Minibinder replacements against a RidA family protein

A valine on one of the target's helices sat in the middle of the site on this RidA family protein, with leucine, alanine and phenylalanine nearby and polar side chains around the rim. The starting minibinder, 63 residues long, faced it with its second and third helices.

Target sequence: MERKPILDAKTIGPYSPAQKVGNFLFVSGQIGLNPTTGVLENKDIETETKQTLVNLLAILNSAGYDSGDVISTTVYLKDIGDFAAMNAVYASFFQQGNYPTRATVQVAALPKDARVEISAIAYRQHKR

Starting binder: RRRLERELREFEKLDEKSKKNQSPDLEYLKKILKELGDDDDDEDDERQASFLRQVKRIFYGID

The predicted pose of the binder on its target:
């Protein structure tokens, strides 16, 4: 099974935005950074979560996947008190009846003082 | 191409009517769209349309 990185100038560190292994895509954790401006979209947790999900979606689509192919996520929150607001935005990103598995945890800190980070694993059978 | 420009104008109108300062960054969206479909049409158009549809769901709850 061949491993293929999804290479892009969008990353700011020593990691791939995603790695494709067979039909699986492993997507690096995303924060609500707007890559065009270099600024976290951190007006509130809802706005920050929306930007995080757009960043995740961009990587998924560039690799030939979409939100319906996501089978697992991990959500990292700076403050677990943001869970309900994050969750409302998160739910709109995925289709009811097809939610991925999920763990949500509070962390001591996130890069750039973000409030939320989301990583994902996606799966789709592709013709090669 | 014209479909993509029409979709972007729909975002601008949604922003004006729904929520102030809640719209996505249009320059960022344009950059993503360019990367999803630099040239050709068929699959590029569908990826771009799918992306915009999903962004509308995220920001406005529109299916």
């Amino acid at each position: 099974m061949e491993r293929k990185p999804i290479l892009d100038a969008k990353t700011i560190g020593p990691y791939s935005p995603a790695q494709k292994v067979g039909n699986f895509l492993f997507v690096s954790g995303q924060i609500g950074l707007n890559p065009t401006t270099g600024v976290l979209e951190n007006k509130d947790i809802e706005t920050e979560t929306k930007q995080t999900l757009v960043n995740l979606l961009a990587i998924l689509n560039s690799a030939g996947y979409d939100s319906g192919d996501v089978i697992s996520t991990t959500v990292y929150l700076k403050d677990i008190g943001d869970f309900a607001a994050m969750n409302a935005v998160y739910a709109s990103f995925f289709q009811q009846g097809n939610y991925p598995t999920r763990a949500t945890v509070q962390v001591a800190a996130l890069p750039k003082d973000a409030r939320v980070e989301i990583s994902a694993i996606a799966y789709r059978q592709h013709k090669r | 191409r014209r479909r993509l420009e029409r979709e972007l104008r729909e975002f601008e109108k949604l922003d004006e009517k729904s929520k102030k300062n809640q719209s996505p960054d249009l320059e960022y969206l344009k950059k993503i769209l360019k990367e999803l479909g630099d040239d050709d049409d068929d699959e590029d158009d569908e990826r771009q349309a799918s992306f915009l549809r999903q962004v509308k769901r995220i920001f406005y709850g529109i299916d």

All structures and outcomes here were computed, and no affinity measurement backs them. Each mutant was made from the current lead and compared with it. Replacements always refer to the binder.

Mutant 1. E27I + E35Y + L36S underperformed in silico, and the starting design remained the lead. Binder Leu36 had packed against target Asn61 and Ser62, while Glu27 and Glu35 only grazed target Thr36 and Asp8. The mutant could not be placed with confidence. Losing the leucine's bulk was a plausible cause, though no replacement was isolated.

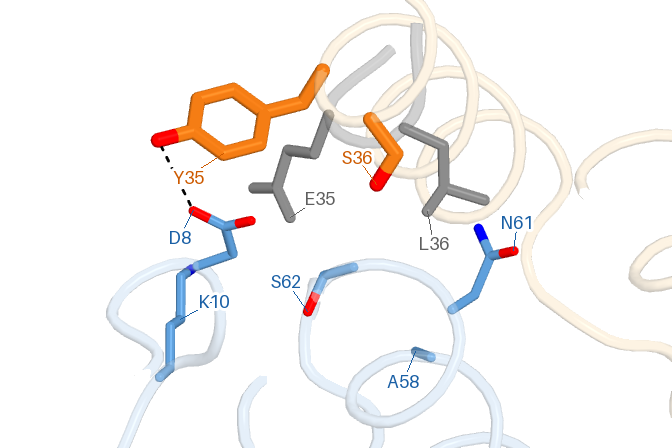
L36S and E35Y near target Asp8, Asn61 and Ser62, with old side chains in gray, new ones in orange and target residues in blue. Each close-up shows one of several predicted models, with close polar atoms joined by dashes; the text counts only contacts that most of the models share.

Mutant 2. K31E + F59Y was predicted to be advantageous and became the current lead. Binder Lys31 had only brushed target Thr36, whereas Glu31 formed a hydrogen bond with it, as suits a carboxylate beside a hydroxyl. Tyr59 kept the phenylalanine's packing on target Lys50 and Val54. A like-charge approach between binder Asp25 and target Glu41 also disappeared, along with some packing elsewhere. Either replacement could have supplied the gain.

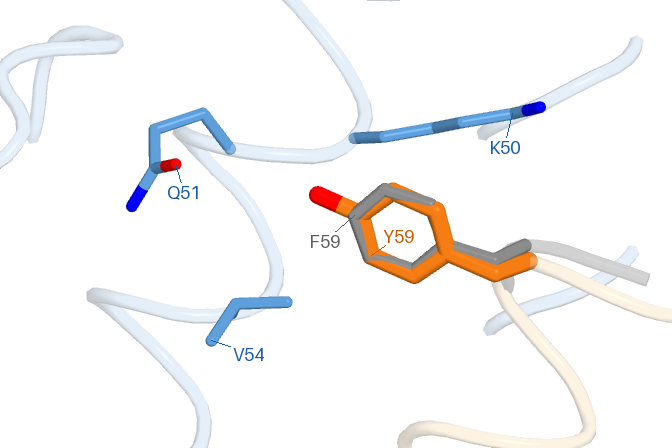
F59Y beside target Lys50, Gln51 and Val54.

Mutant 3. E27R made no appreciable difference in silico and was not kept. The arginine packed against target Thr36, which the glutamate had scarcely reached, while binder Arg57 lost a hydrogen bond to the backbone of target Ser92. Tolerance of a charge reversal suggested that position 27 was peripheral.

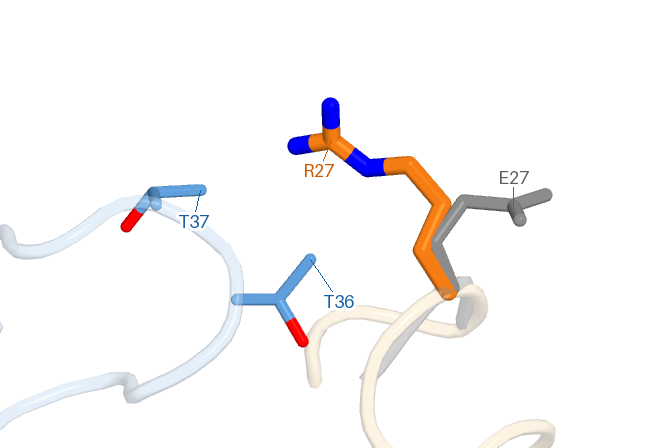
E27R beside target Thr36 and Thr37.

Mutant 4. L4Y + Q54T outperformed the current lead in silico and replaced it. Binder position 4 had no stable target contact with either residue. Thr54 gave up the glutamine's hydrogen bond to target Ser67 but still packed on target Leu57, and binder Arg57 gained packing on target Ser92. The hydrogen bond therefore seemed dispensable, although the benefit could not be assigned to either replacement.

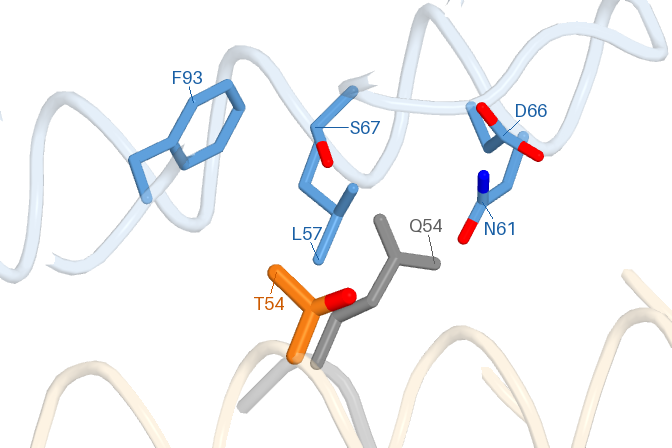
Q54T among target Leu57, Asn61, Ser67 and Phe93.

Mutant 5. F11L was predicted to be advantageous and was carried forward. Neither side chain at this position in the binder's first helix made lasting contact with the target, and binder Val55 lost its packing on target Val54. The contacts did not explain the gain; an effect on the binder's own fold was one possibility.

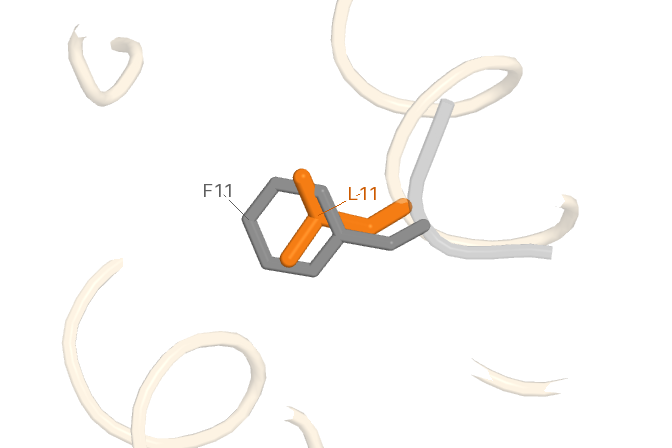
F11L, with no target residue close enough to be drawn.

Mutant 6. N21D + I32V + D41S did better in silico, giving a new lead. Binder Asp21 retained the asparagine's packing on target Lys43 and added a salt bridge, putting a negative charge beside a positive one at almost unchanged size. Val32 packed on target Ala58 as isoleucine had, position 41 stayed off the interface, and binder Val55 regained target Val54. The salt bridge was an appealing explanation, but was not tested alone.

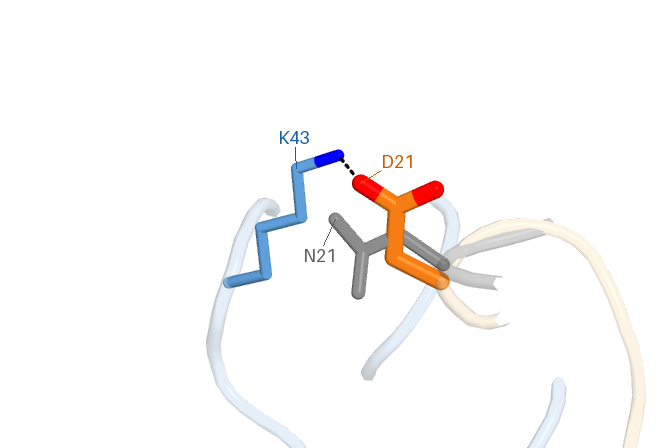
N21D beside target Lys43.

Mutant 7. L29R + E35K was predicted to be severely damaging and was dropped. Binder Leu29 had only lightly touched target Val54, and Glu35 had no regular partner, yet no reliable binding pose emerged. Replacing a helix leucine with a charged residue may have disturbed the binder's own packing, though the lysine could also have contributed.

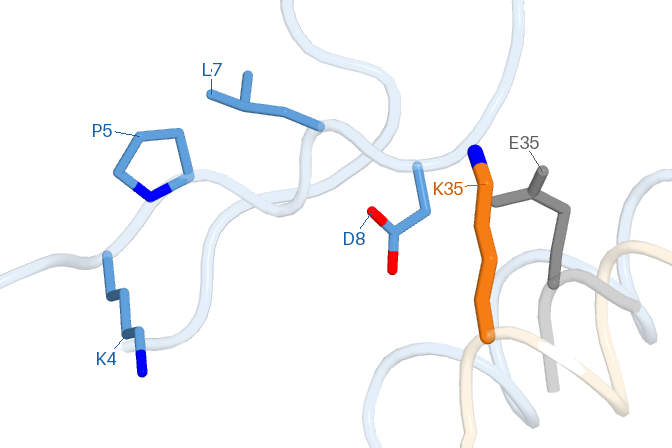
E35K near target Lys4, Pro5, Leu7 and Asp8.

Mutant 8. L36A + I58N underperformed by a wide margin in silico and was discarded. Binder Ala36 barely reached target Asn61, where leucine had covered both Asn61 and Ser62. Asn58 kept the isoleucine's contacts with target Lys50 and Phe93 and added hydrogen bonds involving Lys50 and Ser92. However, binder Tyr28 lost its hydrogen bond to target Asn55, and Phe51 lost target Val54. The new polar contacts apparently could not make up for reduced hydrophobic packing.

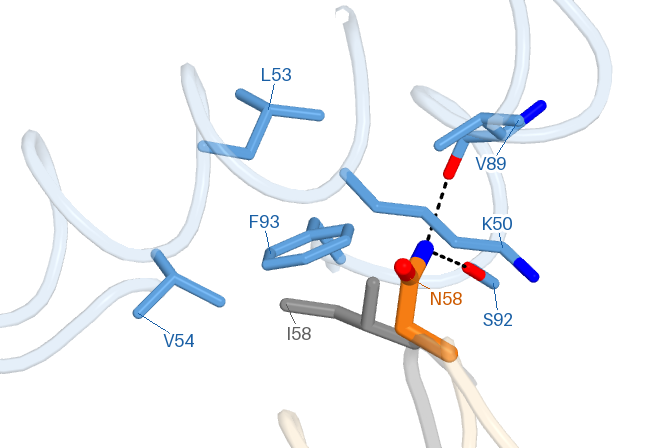
I58N among target Lys50, Leu53, Val54, Ser92 and Phe93.

Mutant 9. E27Q was predicted to be tolerated, with no clear gain, so the lead stood. Glutamine grazed target Thr36 just as glutamate had, while binder Glu31 picked up packing and a hydrogen bond there, a bond that came and went between models. Charge at position 27 again appeared to matter little.

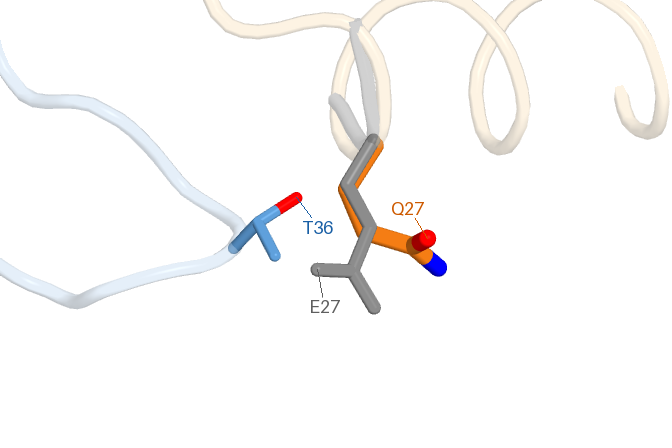
E27Q beside target Thr36.

Mutant 10. E16K + E27R + E35V outperformed in silico and took over as the current lead. Binder position 16 remained away from the target, Arg27 skimmed target Thr36 and Thr37, and Val35 made a marginal new contact with target Ser62. Binder Glu31 also formed its hydrogen bond to target Thr36. E27R alone had been neutral in an earlier lead, hinting at the other replacements or the combination, but such light contacts explained little.

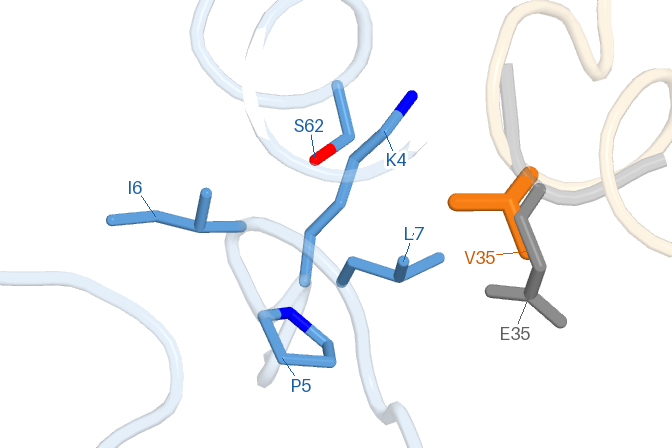
E35V near target Pro5, Ile6, Leu7 and Ser62.

Mutant 11. R47L + R57K came out level with the current lead in silico and was not adopted. Binder Leu47 packed on target Asn61 as arginine had. Lys57 still lay against target Ser92, and hydrogen-bonded to the backbone of Phe94 instead of Ser92 and Phe93. Either long, basic side chain seemed able to serve this stretch of backbone carbonyls.

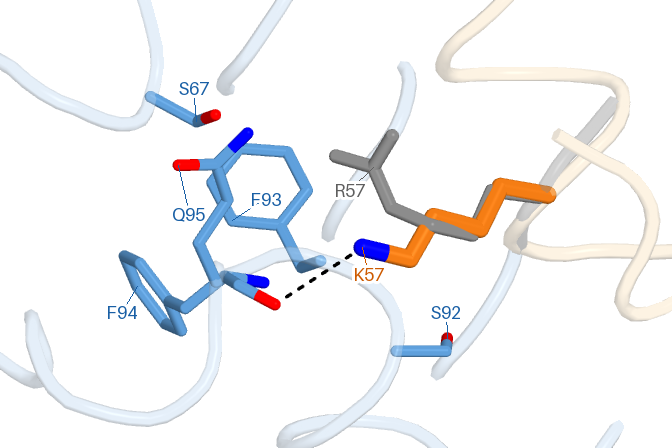
R57K beside target Ser92, Phe93, Phe94 and Gln95.

Mutant 12. R47H + R57T was predicted to be damaging and was set aside. Binder His47 hardly touched target Asn61, and Thr57 lost the backbone hydrogen bonds and nearly all contact with target Ser92. New packing of binder Thr54 on target Phe93 did not compensate. Compared with the previous mutant, this suggested that reach and shape mattered at one or both positions.

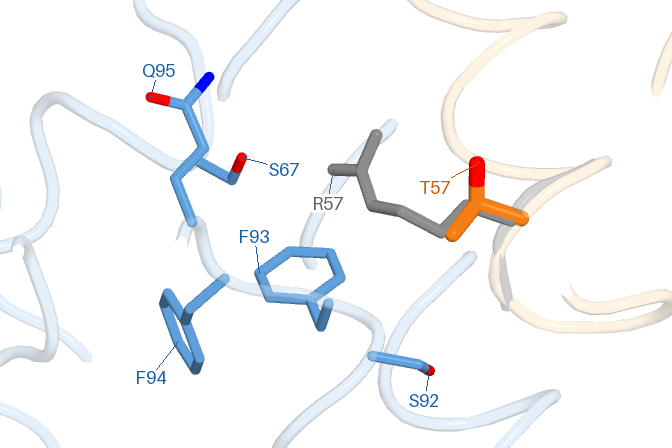
R57T beside target Ser92, Phe93, Phe94 and Gln95.

Mutant 13. V32M + L36S + Y59H fell far below the current lead in silico and was rejected. Binder Met32 and His59 preserved contacts with target Ala58 and Lys50 respectively, but Ser36 lost target Asn61 and Ser62. Binder Arg47 gained hydrogen bonds to target Asn61, while the Tyr28 and Glu31 hydrogen bonds and the packing of Phe51 on target Val54 vanished. Shortening residue 36 was again a suspect, though not isolated.

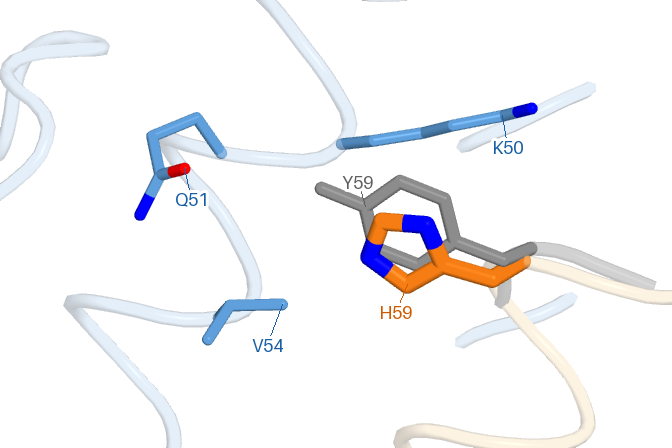
Y59H beside target Lys50, Gln51 and Val54.

Mutant 14. D42E was predicted to be neutral, leaving the lead unchanged. Neither acid at this position in the binder's third helix engaged the target, so an extra methylene with the same charge had little to alter.

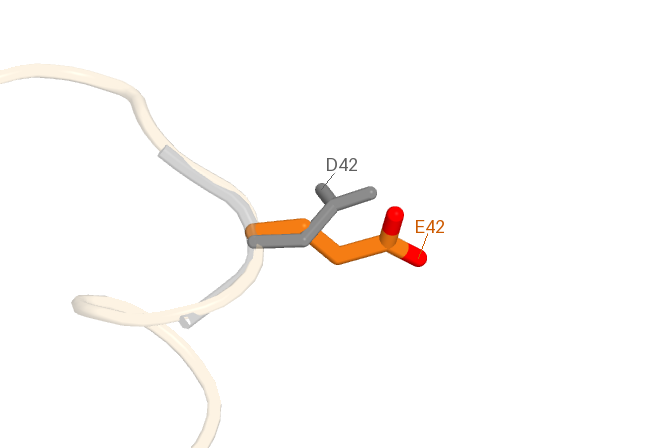
D42E, with no target residue close enough to be drawn.

Mutant 15. Y28R + V35D underperformed in silico and was not kept. Binder Tyr28 had packed on target Pro35 and Val54 and hydrogen-bonded to Asn55; arginine retained only Pro35. Asp35 lost the light touch on target Ser62, and binder Phe51 and Val55 also came away from target Val54. Tyrosine's ring and hydroxyl probably suited this partly nonpolar spot better, although the aspartate may have shared the blame.

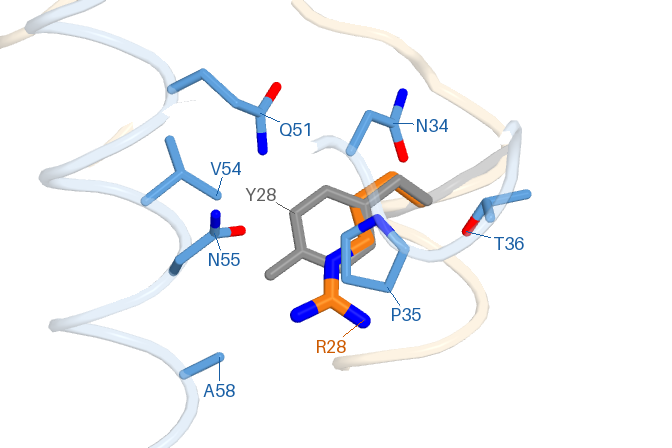
Y28R among target Pro35, Gln51, Val54 and Asn55.

Mutant 16. L36P was predicted to be damaging, and the current lead was retained. Proline made no lasting target contact in place of the leucine's packing on target Asn61 and Ser62. Binder Arg47 again gained hydrogen bonds to target Asn61, but Phe51 and Val55 lost target Val54, and Glu31 lost its bond to target Thr36. This lone replacement supported a role for Leu36, though proline may also have distorted the helix.

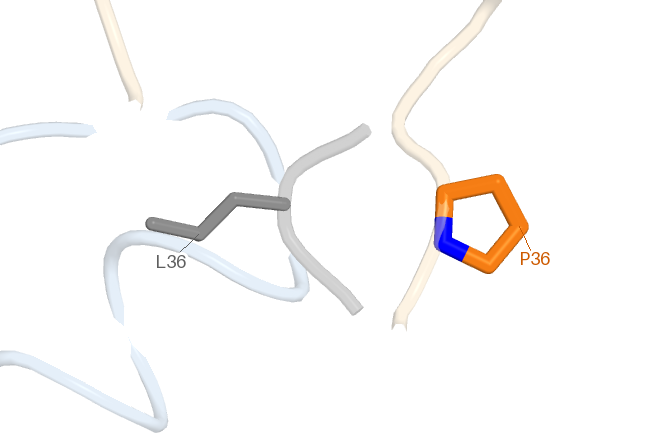
L36P with the old binder laid onto the new pose and no target residue close enough to be drawn.

Mutant 17. D21E matched the current lead in silico and was not carried forward. Binder Glu21 kept both the packing and the salt bridge with target Lys43. The loop, facing a flexible lysine, seemed to accommodate either length of acid.

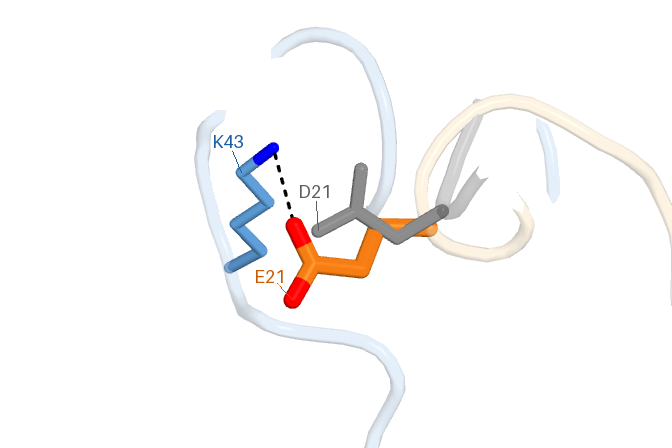
D21E beside target Lys43.

Mutant 18. D38L + F51M + I58V was predicted to be damaging and was dropped. Binder position 38 stayed off the target, and Val58 kept the contacts with target Lys50 and Phe93. Met51 held target Leu57 and Asn61 but lost the phenylalanine's Val54 and Ala58. Binder Tyr28 also lost target Val54 and Asn55, and a new salt bridge from binder Glu43 to target Arg124 brought no rescue. Thinner coverage of the hydrophobic centre was a likely cause, with no single replacement isolated.

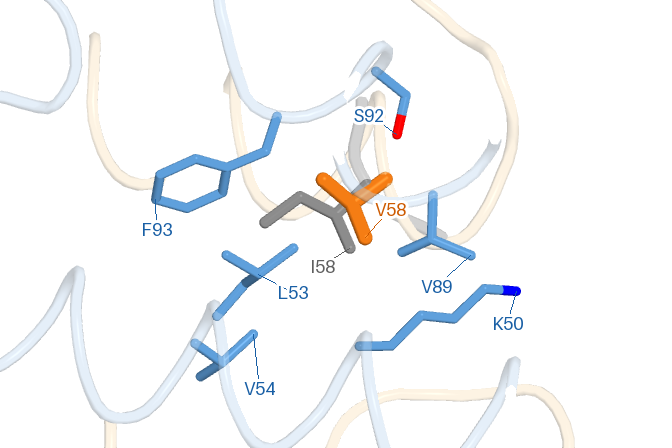
I58V among target Lys50, Leu53, Val54 and Phe93.

The best design overall was mutant 10, which carried L4Y + F11L + E16K + N21D + E27R + K31E + I32V + E35V + D41S + Q54T + F59Y. It far outperformed the start in silico and had a confidently predicted interface.

Final binder: RRRYERELRELEKLDKKSKKDQSPDLRYLKEVLKVLGDDDSDEDDERQASFLRTVKRIYYGID

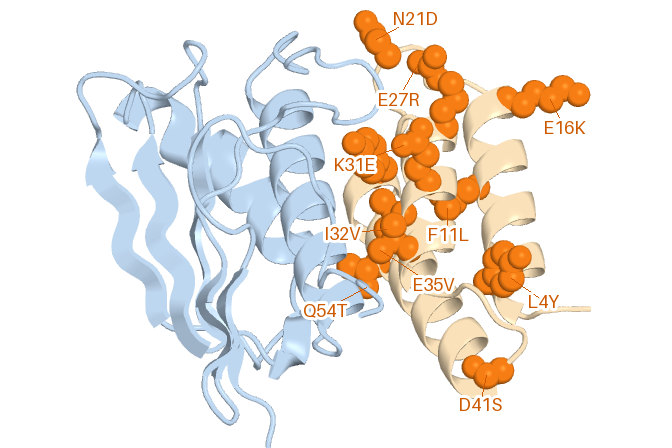
The final complex, with the target in pale blue, the binder in pale orange and side chains that differ from the start as orange spheres.

The predictions favored a well-covered hydrophobic centre at target Val54, Leu57 and Ala58. The binder supplied this with aromatic rings at Tyr28 and Phe51 and compact side chains at Val32, Thr54 and Val55, with Tyr28 also hydrogen-bonding to target Asn55. On the flanks, the models preferred leucine at binder position 36 against target Asn61 and Ser62, isoleucine at 58 against target Lys50 and Phe93, and an aromatic residue such as tyrosine at 59 against target Lys50.

Around the rim, they favored either acid at binder position 21 for target Lys43, hydrogen-bond partners such as Asp25 and Glu31 for target Asn34 and Thr36, arginine or lysine at 57 for the backbone from target Ser92 to Phe94, and arginine or leucine at 47 against target Asn61. Binder positions 27 and 42 were permissive for the residues tried. Much of this evidence came from combined replacements, but the predictions argued against small residues or proline at binder position 36, arginine at 28 or 29, and trading central packing for extra polar contacts.